# Side-chain changes in a nanobody against a bacterial GFA family protein

The target is a bacterial protein of the GFA family, or possibly one domain of it.

Target sequence: MSETTPLKGSCHCGATTFEVTSPPKEVTRCNCTFCTKRGPLWAYYDPEQVKFTRREQVGTYDRNAPVAHHHCQTCGCGTWTDTPVWENNAPVPGKFKVGINSRLFDDFNLDAVRVVFLDGRNLW

Starting nanobody: QVQLVESGGGLVQAGGSLRLSCAASGSDLEYYTVGWYRQAPGKQRELVAAILFFGFANYADSVKGRFTLSRDNAKNTVYLQMNSLKPEDTAVYYCNVKDYENYWGQGTQVTVSS

Structure prediction before any mutation:
């Protein structure tokens, strides 16, 4: 069943809030050293599918290039990423996927969603 | 469960080109990592190339500059374009979807004659 109803999410303190156009069909678990330590489950969207309704106290960790990892500085939640899109063995300027940490979705049964594995540790 | 069907193998002279296809059914490949492996007789299966969902591709040193991975999400298919083929590229080529379990196709034979 595919829902087209927008899905909302937030960090624990509410300083970051967002809405996506539809629930994810699957979420991604990456085993790279950063994701292993942080524990997110990524739901990927094109940027136009994500509306940030509040973004206060945003920290950004960019030492895991080329991916920018954001977090809430108030409550510590990992929130979203900006991940470049690649074509012809090069990043495409201005083309990104937004990775939403699906743990932050409201009213979403994360226990029922398919988890896809990404071997980031070995394939970067 | 993902089912994978490889095609495009065959016999080609050294210097020639082939394009391998890996078509998937049972699941969309969009957010999966898809790889090509090869196995020559008497040798272990080795990674040739893998492409991540956002298009980043990793290539074995022996094929860099000659082989190109691409994916077409609308057709649920990944392609391996093999140019400047050498006899040492002779092997059975397998499509792989890397998940918690590895899913493999049946393989397609590539033979490069001198």
């Amino acid at each position: 069943m595919s829902e087209t109803t927008p899905l909302k999410g937030s960090c624990h303190c509410g300083a970051t809030t967002f809405e996506v156009t539809s629930p994810p069909k699957e979420v991604t678990r990456c085993n790279c050293t950063f994701c292993t330590k942080r524990g997110p489950l990524w739901a990927y969207y094109d940027p136009e599918q994500v509306k940030f309704t509040r973004r206060e106290q945003v920290g950004t960790y960019d030492r895991n290039a080329p991916v920018a990892h954001h977090h809430c500085q108030t409550c510590g939640c990992g929130t979203w990423t900006d991940t470049p899109v690649w074509e012809n063995n090069a990043p495409v300027p201005g083309k990104f996927k937004v990775g939403i940490n699906s743990r932050l979705f409201d009213d979403f049964n994360l226990d029922a969603v398919r988890v896809v594995f990404l071997d980031g540790r070995n394939l970067w | 469960q993902v089912q994978l069907v490889e095609s495009g193998g065959g016999l080609v002279q050294a210097g020639g080109s082939l394009r391998l296809s890996c078509a998937a059914s049972g699941s969309d490949l969009e957010y999966y990592t898809v790889g090509w492996y090869r196995q020559a007789p008497g040798k272990q299966r080795e990674l040739v190339a893998a492409i991540l969902f956002f298009g980043f591709a990793n290539y074995a040193d022996s094929v860099k500059g000659r082989f190109t991975l691409s994916r077409d999400n609308a057709k649920n298919t990944v392609y391996l374009q093999m140019n400047s083929l050498k006899p040492e590229d002779t092997a059975v080529y397998y499509c792989n979807v890397k998940d918690y379990e590895n899913y493999w196709g049946q393989g397609t034979q590539v033979t490069v004659s001198s």

The site is built mostly from strands, with adjoining loops and a little helix. It includes the target's Tyr44, the segment from Thr83 to Trp86, and the C-terminal stretch from Arg114 to Trp124. Residues are numbered sequentially along each chain, rather than by an antibody scheme.

All structures and binding effects here are computed, not measured, and may be mistaken. Each mutant is made from, and compared with, the best design so far, called the baseline.

## 1. Y32N+K98Y

The binder's Tyr32, in CDR1, hydrogen-bonds to target Arg114 and lies against Val116, while its Lys98, in CDR3, contacts target Asp119. After Y32N+K98Y, the binder is predicted to bind more loosely, and the baseline stands. Tyr98 adds contact with target Phe117, but Asn32 only grazes its former partners, and the binder's Asp99 and Tyr100 lose hydrogen bonds. These losses may outweigh the new packing.

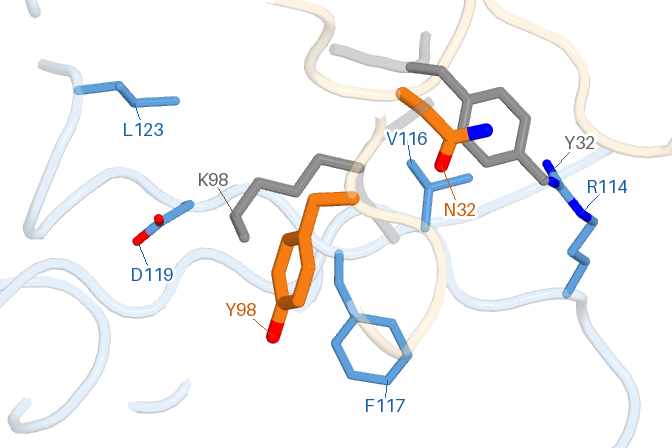
Y32N+K98Y near target Arg114, Val116, Phe117 and Asp119, with old side chains gray, new ones orange and target residues blue. Dashes in these pictures mark polar contacts in a single prediction; the text counts only contacts that most of the models share.

## 2. A57I+K98Y

The binder's Ala57, in CDR2, only brushes target Asn89, and Lys98 rests on target Asp119. A57I+K98Y improves predicted affinity, and both changes enter the baseline. Ile57 remains peripheral, whereas Tyr98 hydrogen-bonds to target Asn31 and covers Phe117, Leu118 and Asp119. A ring with a hydroxyl plausibly suits this mixed polar and apolar surface, although the pairing leaves the credit uncertain.

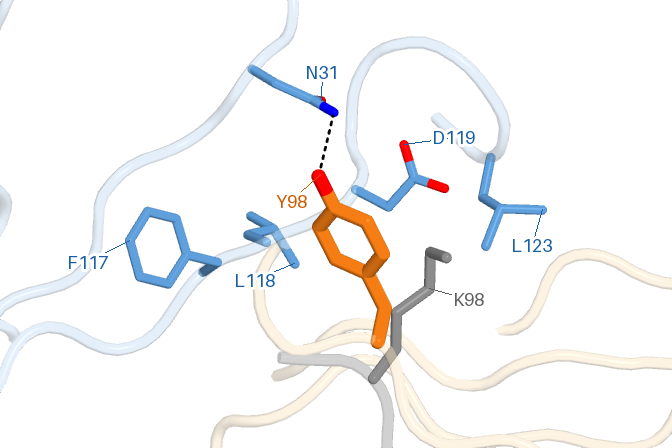
K98Y beside target Asn31, Phe117, Leu118 and Asp119.

## 3. L52H

The binder's Leu52, in CDR2, sits against target Leu118, Leu123 and Trp124. L52H is a large predicted loss for binding and is discarded. No reliable pose emerges, so new contacts cannot be assigned, but a polar imidazole is probably ill suited to this hydrophobic cluster.

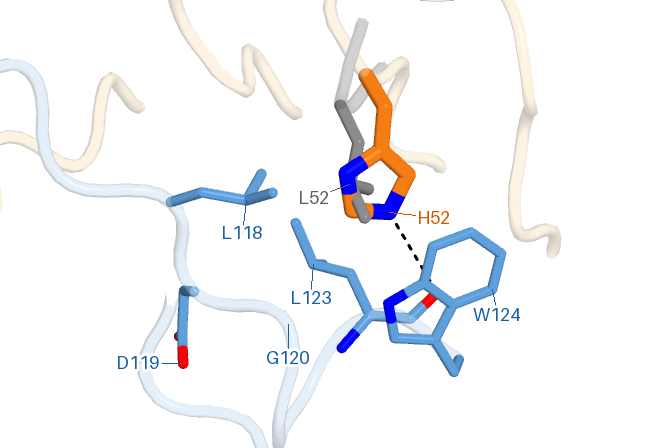
L52H with target Leu118, Leu123 and Trp124.

## 4. F56Y

The binder's Phe56, in CDR2, contacts target Trp86 and Trp124. With F56Y in place, predicted binding is about the same as for the baseline, which is retained. Tyr56 meets the same tryptophans, suggesting that the ring does the work and the hydroxyl is merely tolerated.

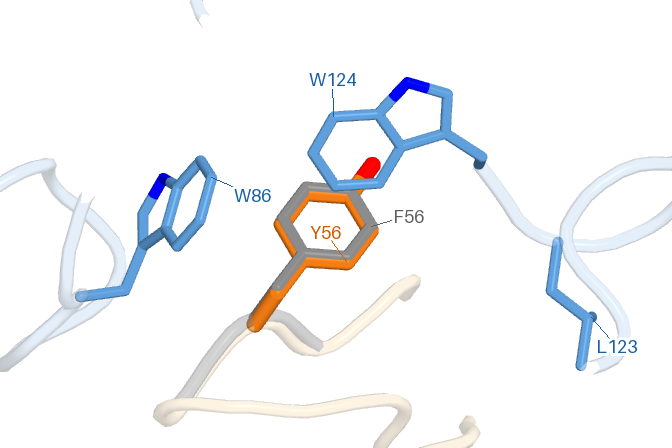
F56Y beside target Trp86 and Trp124.

## 5. Y31G+F56Y

The binder's Tyr31, in CDR1, leans on target Glu26 and Val116, and Phe56 on the tryptophan pair. After Y31G+F56Y, the binder is predicted to bind tighter, and both changes are kept. Gly31 scarcely reaches the target, but the backbone of binder Asp28 now hydrogen-bonds to target Arg114, a bond Tyr32 gives up. Since F56Y alone appears neutral, glycine is the likelier cause, perhaps by letting CDR1 settle differently.

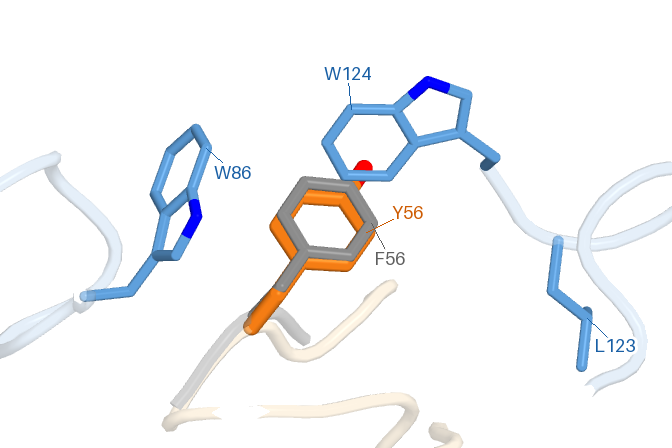
F56Y with target Trp86, Leu123 and Trp124.

## 6. L52I+F54W

The binder's Leu52 occupies the hydrophobic cluster. Its CDR2 neighbour Phe54 contacts target Tyr44, Thr83, Val85 and Lys97 and forms a backbone hydrogen bond with Trp86. L52I+F54W greatly weakens predicted affinity and is dropped. Ile52 loses target Leu123, while Trp54 trades Val85 and Lys97 for Leu118 and Trp124. Both changes remain hydrophobic, so shape is the likely problem, at either position or both.

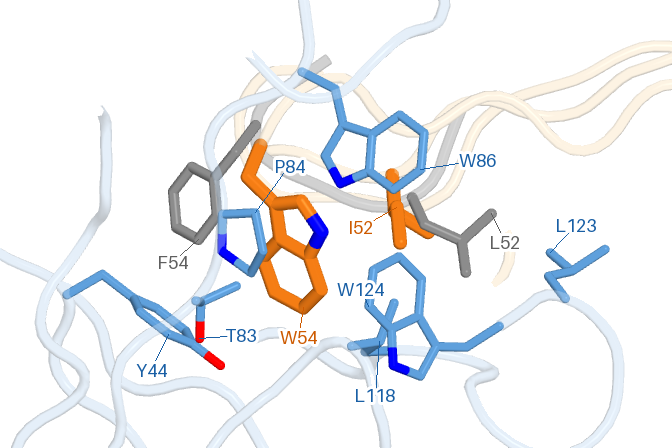
L52I+F54W among target Tyr44, Thr83, Trp86, Leu118, Leu123 and Trp124.

## 7. Y32N

The binder's Tyr32 now rests only on target Val116. Y32N is a predicted gain for binding and joins the baseline. Asn32 keeps that contact and hydrogen-bonds to the backbone of target Phe117, with which binder Thr33 gains a main-chain bond. A small amide seems to fit this strand edge. The contrast with mutant 1 suggests a dependence on context, possibly the adjacent Gly31.

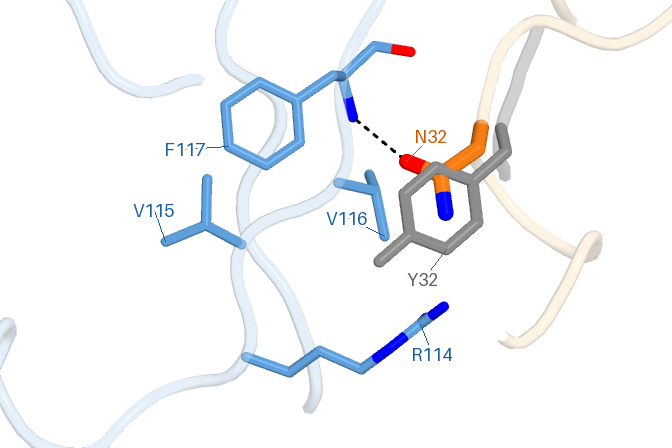
Y32N along target Arg114 to Phe117.

## 8. Y56F+Y98K

The binder's Tyr56 contacts the target tryptophans, and Tyr98 spans target Asn31 and Phe117 to Asp119. With Y56F+Y98K in place, predicted binding is much weaker than for the baseline, and neither change is kept. Phe56 preserves its contacts, but Lys98 hardly reaches the target. CDR1 also loosens: binder Asp28 and Glu30 lose their backbone bonds to target Arg114, and Asn32 leaves Val116. Given mutant 4, position 98 is probably responsible.

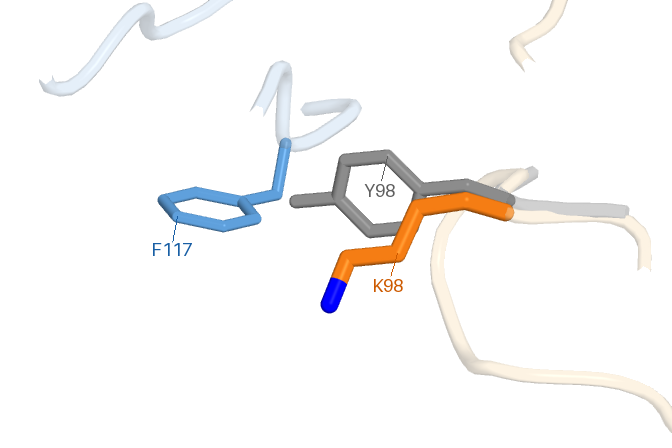
Y98K near target Phe117, with the old binder superposed on the new pose.

## 9. Y56D

The binder's Tyr56 lies against target Trp86 and Trp124. After Y56D, the binder is expected to bind far more loosely, so tyrosine stays. Asp56 touches only Trp86, binder Leu52 loses target Trp124, and Phe54 loses its backbone bond. A short carboxylate presumably cannot replace a ring here, despite new CDR2-region hydrogen bonds to target Asn89.

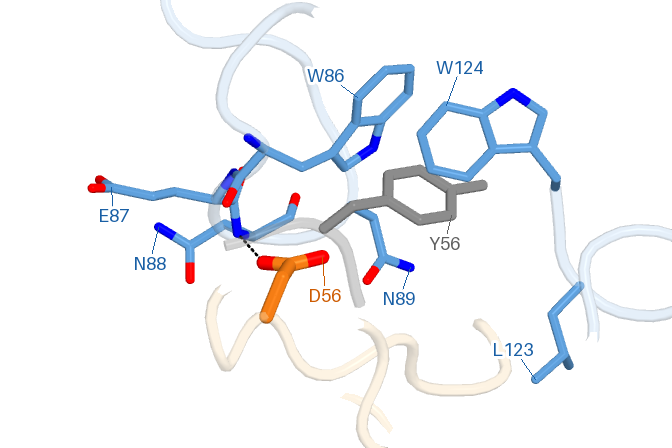
Y56D near target Trp86, Asn89 and Trp124.

## 10. G31Y

The binder's Gly31 only skims target Glu26, Val116 and Phe117. G31Y sharply weakens predicted affinity and is rejected. Tyr31 regains contact with Glu26 and Val116, but CDR1 loosens as in mutant 8. The bulky side chain apparently gains its own contacts at its neighbours' expense.

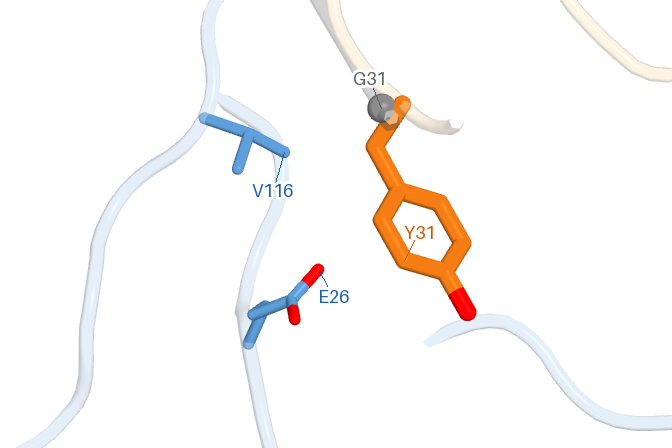
G31Y beside target Glu26 and Val116.

## 11. F54W+Y100V

The binder's Phe54 contacts target Tyr44, Thr83 and Lys97, and Tyr100, in CDR3, lies on target Phe117. F54W+Y100V is a large predicted loss for binding, leaving the baseline unchanged. Trp54 again reaches target Leu118 and Trp124, Val100 meets Arg114 instead of Phe117, and CDR1 loosens. An oversized ring at 54 would also fit mutant 6, but neither mutant isolates it.

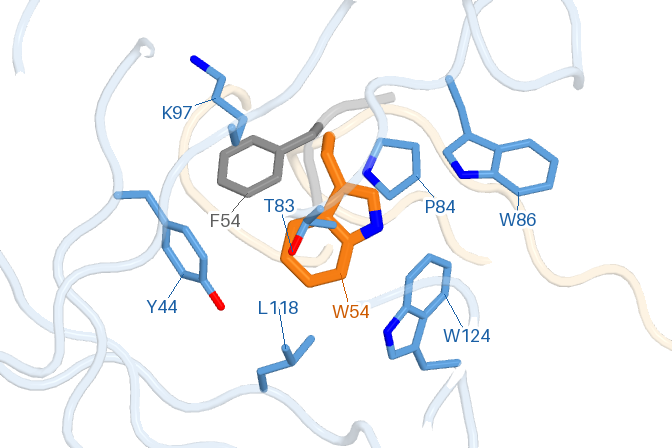
F54W among target Tyr44, Thr83, Trp86, Lys97, Leu118 and Trp124.

## 12. G31Y+Y98K

The binder's Gly31 makes only glancing contacts, while Tyr98 bonds to target Asn31 and covers Phe117 to Asp119. With G31Y+Y98K in place, predicted binding is far weaker than for the baseline, which stands. Neither restored residue engages the target appreciably, and the CDR1 backbone bonds to target Arg114 disappear. The reversions evidently do not compensate for each other.

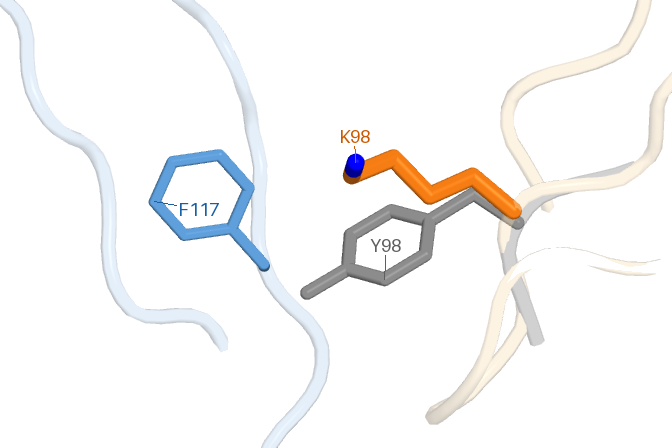
Y98K and target Phe117, with the old binder overlaid on the new pose.

## 13. Y98D

The binder's Tyr98 again starts against target Asn31 and Phe117 to Asp119. After Y98D, the binder is predicted to bind much more loosely, and tyrosine is retained. Asp98 only grazes target Val116 and Phe117, and CDR1 loosens. Since both charges fare poorly, the missing ring and hydroxyl probably matter more than the sign of the charge.

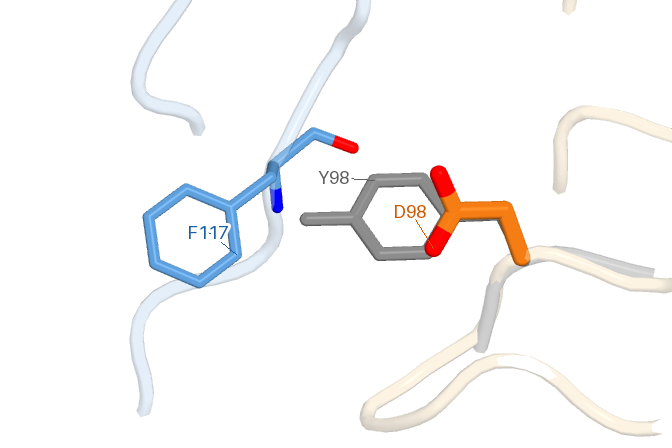
Y98D near target Phe117, with the old binder laid onto the new pose.

## 14. F53I

The binder's Phe53, in CDR2, touches target Thr83, Leu118 and Trp124. F53I improves predicted affinity and is carried forward. Ile53 keeps Leu118 and Trp124 and exchanges Thr83 for Tyr44. The compact, branched side chain may fit better among these hydrophobic residues.

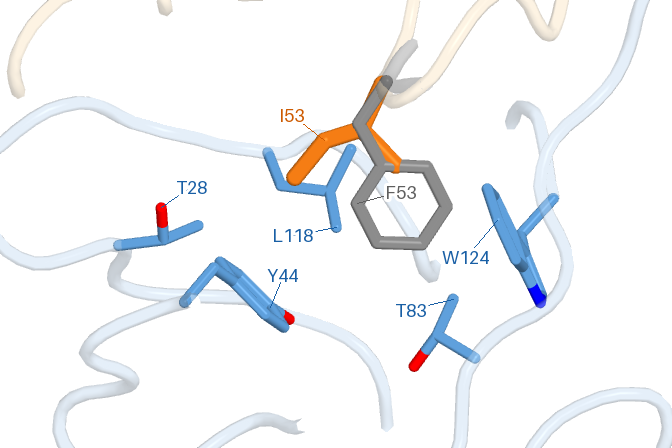
F53I among target Tyr44, Thr83, Leu118 and Trp124.

## 15. N32W+F54I

The binder's Asn32 contacts target Val116 and bonds to the Phe117 backbone, while Phe54 meets target Tyr44, Thr83, Val85 and Lys97. N32W+F54I is a large predicted loss for binding and is set aside. Ile54 keeps the same partners, but Trp32 loses the hydrogen bond, and binder Thr33 loses its bonds to target Phe117 and Asp119. This points toward position 32 without clearing Ile54.

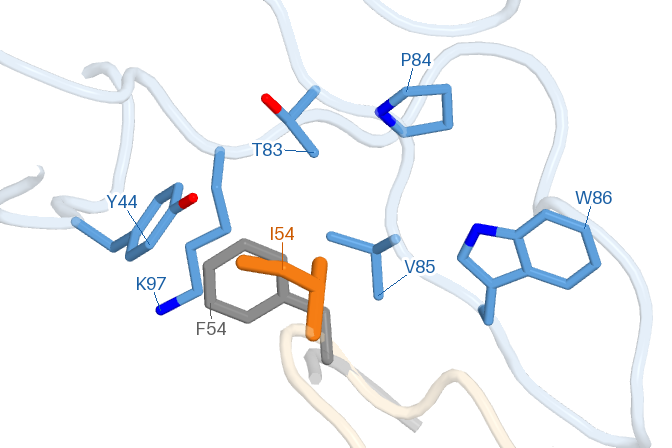
F54I beside target Tyr44, Thr83, Val85 and Lys97.

## 16. N32L

The binder's Asn32 lies on target Val116 and bonds to the adjacent backbone. With N32L in place, predicted binding is much weaker than for the baseline, so asparagine stays. Leu32 still touches Val116, but both it and binder Thr33 lack a side-chain bond to target Phe117. As leucine is similar in size, the amide's polarity appears to be what counts.

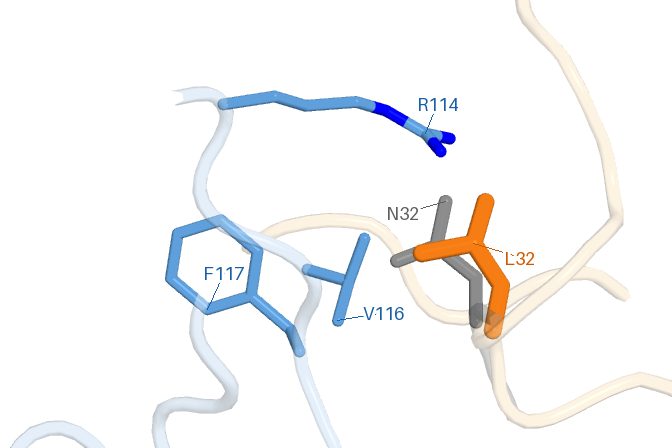
N32L beside target Val116 and Phe117.

## 17. F54Y+I57F

The binder's Phe54 contacts target Tyr44, Thr83, Val85 and Lys97, while Ile57 brushes target Asn89. After F54Y+I57F, the binder is expected to bind more loosely, and both changes are dropped. Tyr54 loses Val85 and Lys97, and Phe57 gains a backbone bond to Asn89. The hydroxyl may unseat the ring at 54, though a cost from Phe57 cannot be excluded.

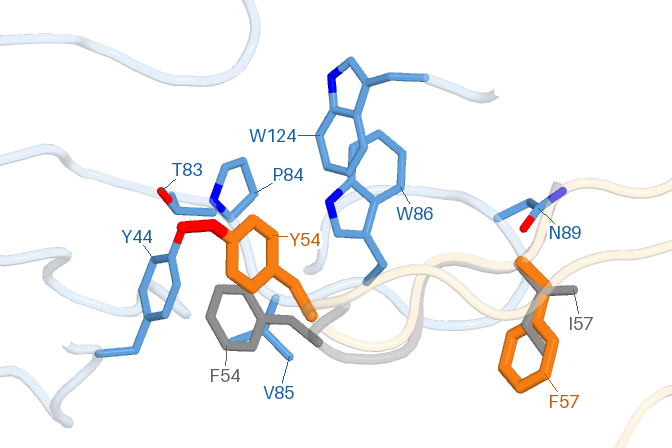
F54Y+I57F near target Tyr44, Thr83, Val85, Trp86 and Asn89.

## 18. T33N+I53L

The binder's Thr33, in CDR1, hydrogen-bonds to the backbone of target Phe117 and Asp119, and Ile53 contacts target Tyr44, Leu118 and Trp124. T33N+I53L greatly weakens predicted affinity and is not kept. Leu53 retains those partners, but Asn33 keeps only the Asp119 bond, and binder Asn32 detaches from the strand. Disruption of this polar network is the likelier cause, although neither change is tested alone.

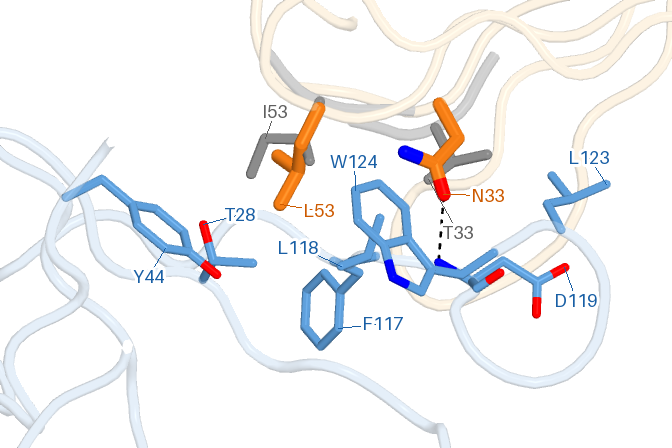
T33N+I53L among target Tyr44, Phe117, Leu118, Asp119 and Trp124.

## The resulting design

The best design overall is mutant 14, carrying Y31G+Y32N+F53I+F56Y+A57I+K98Y. It is predicted to bind far better than the starting nanobody, with a confidently modelled interface.

Final sequence: QVQLVESGGGLVQAGGSLRLSCAASGSDLEGNTVGWYRQAPGKQRELVAAILIFGYINYADSVKGRFTLSRDNAKNTVYLQMNSLKPEDTAVYYCNVYDYENYWGQGTQVTVSS

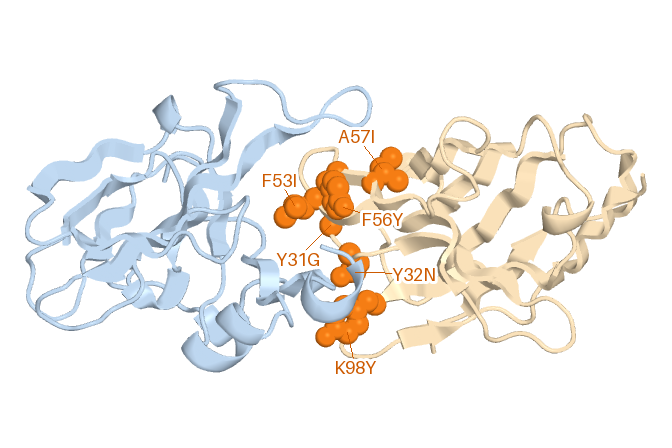
The final complex, with the target pale blue, the binder pale orange and side chains that differ from the start as orange spheres.

## What the target asks of a binder

Along the target strand around Val116 and Phe117, the predictions favor small polar side chains that bond to the backbone: binder Asn32 and Thr33. Gly31 appears to make room for this arrangement and for CDR1 backbone bonds to target Arg114. Beside them, binder Tyr98 is favored for covering target Asn31 and Phe117 to Asp119.

Against the target's Tyr44, Trp86, Leu118, Leu123 and Trp124, the predictions favor closely fitted hydrophobic groups in CDR2: Leu52, Ile53, Phe54, and either phenylalanine or tyrosine at 56. Replacements for Phe54 appear only in paired changes, so that preference is less certain.

In the binder, the predictions argue against tyrosine at 31, large or apolar side chains at 32, histidine at 52, aspartate at 56, and lysine or aspartate at 98.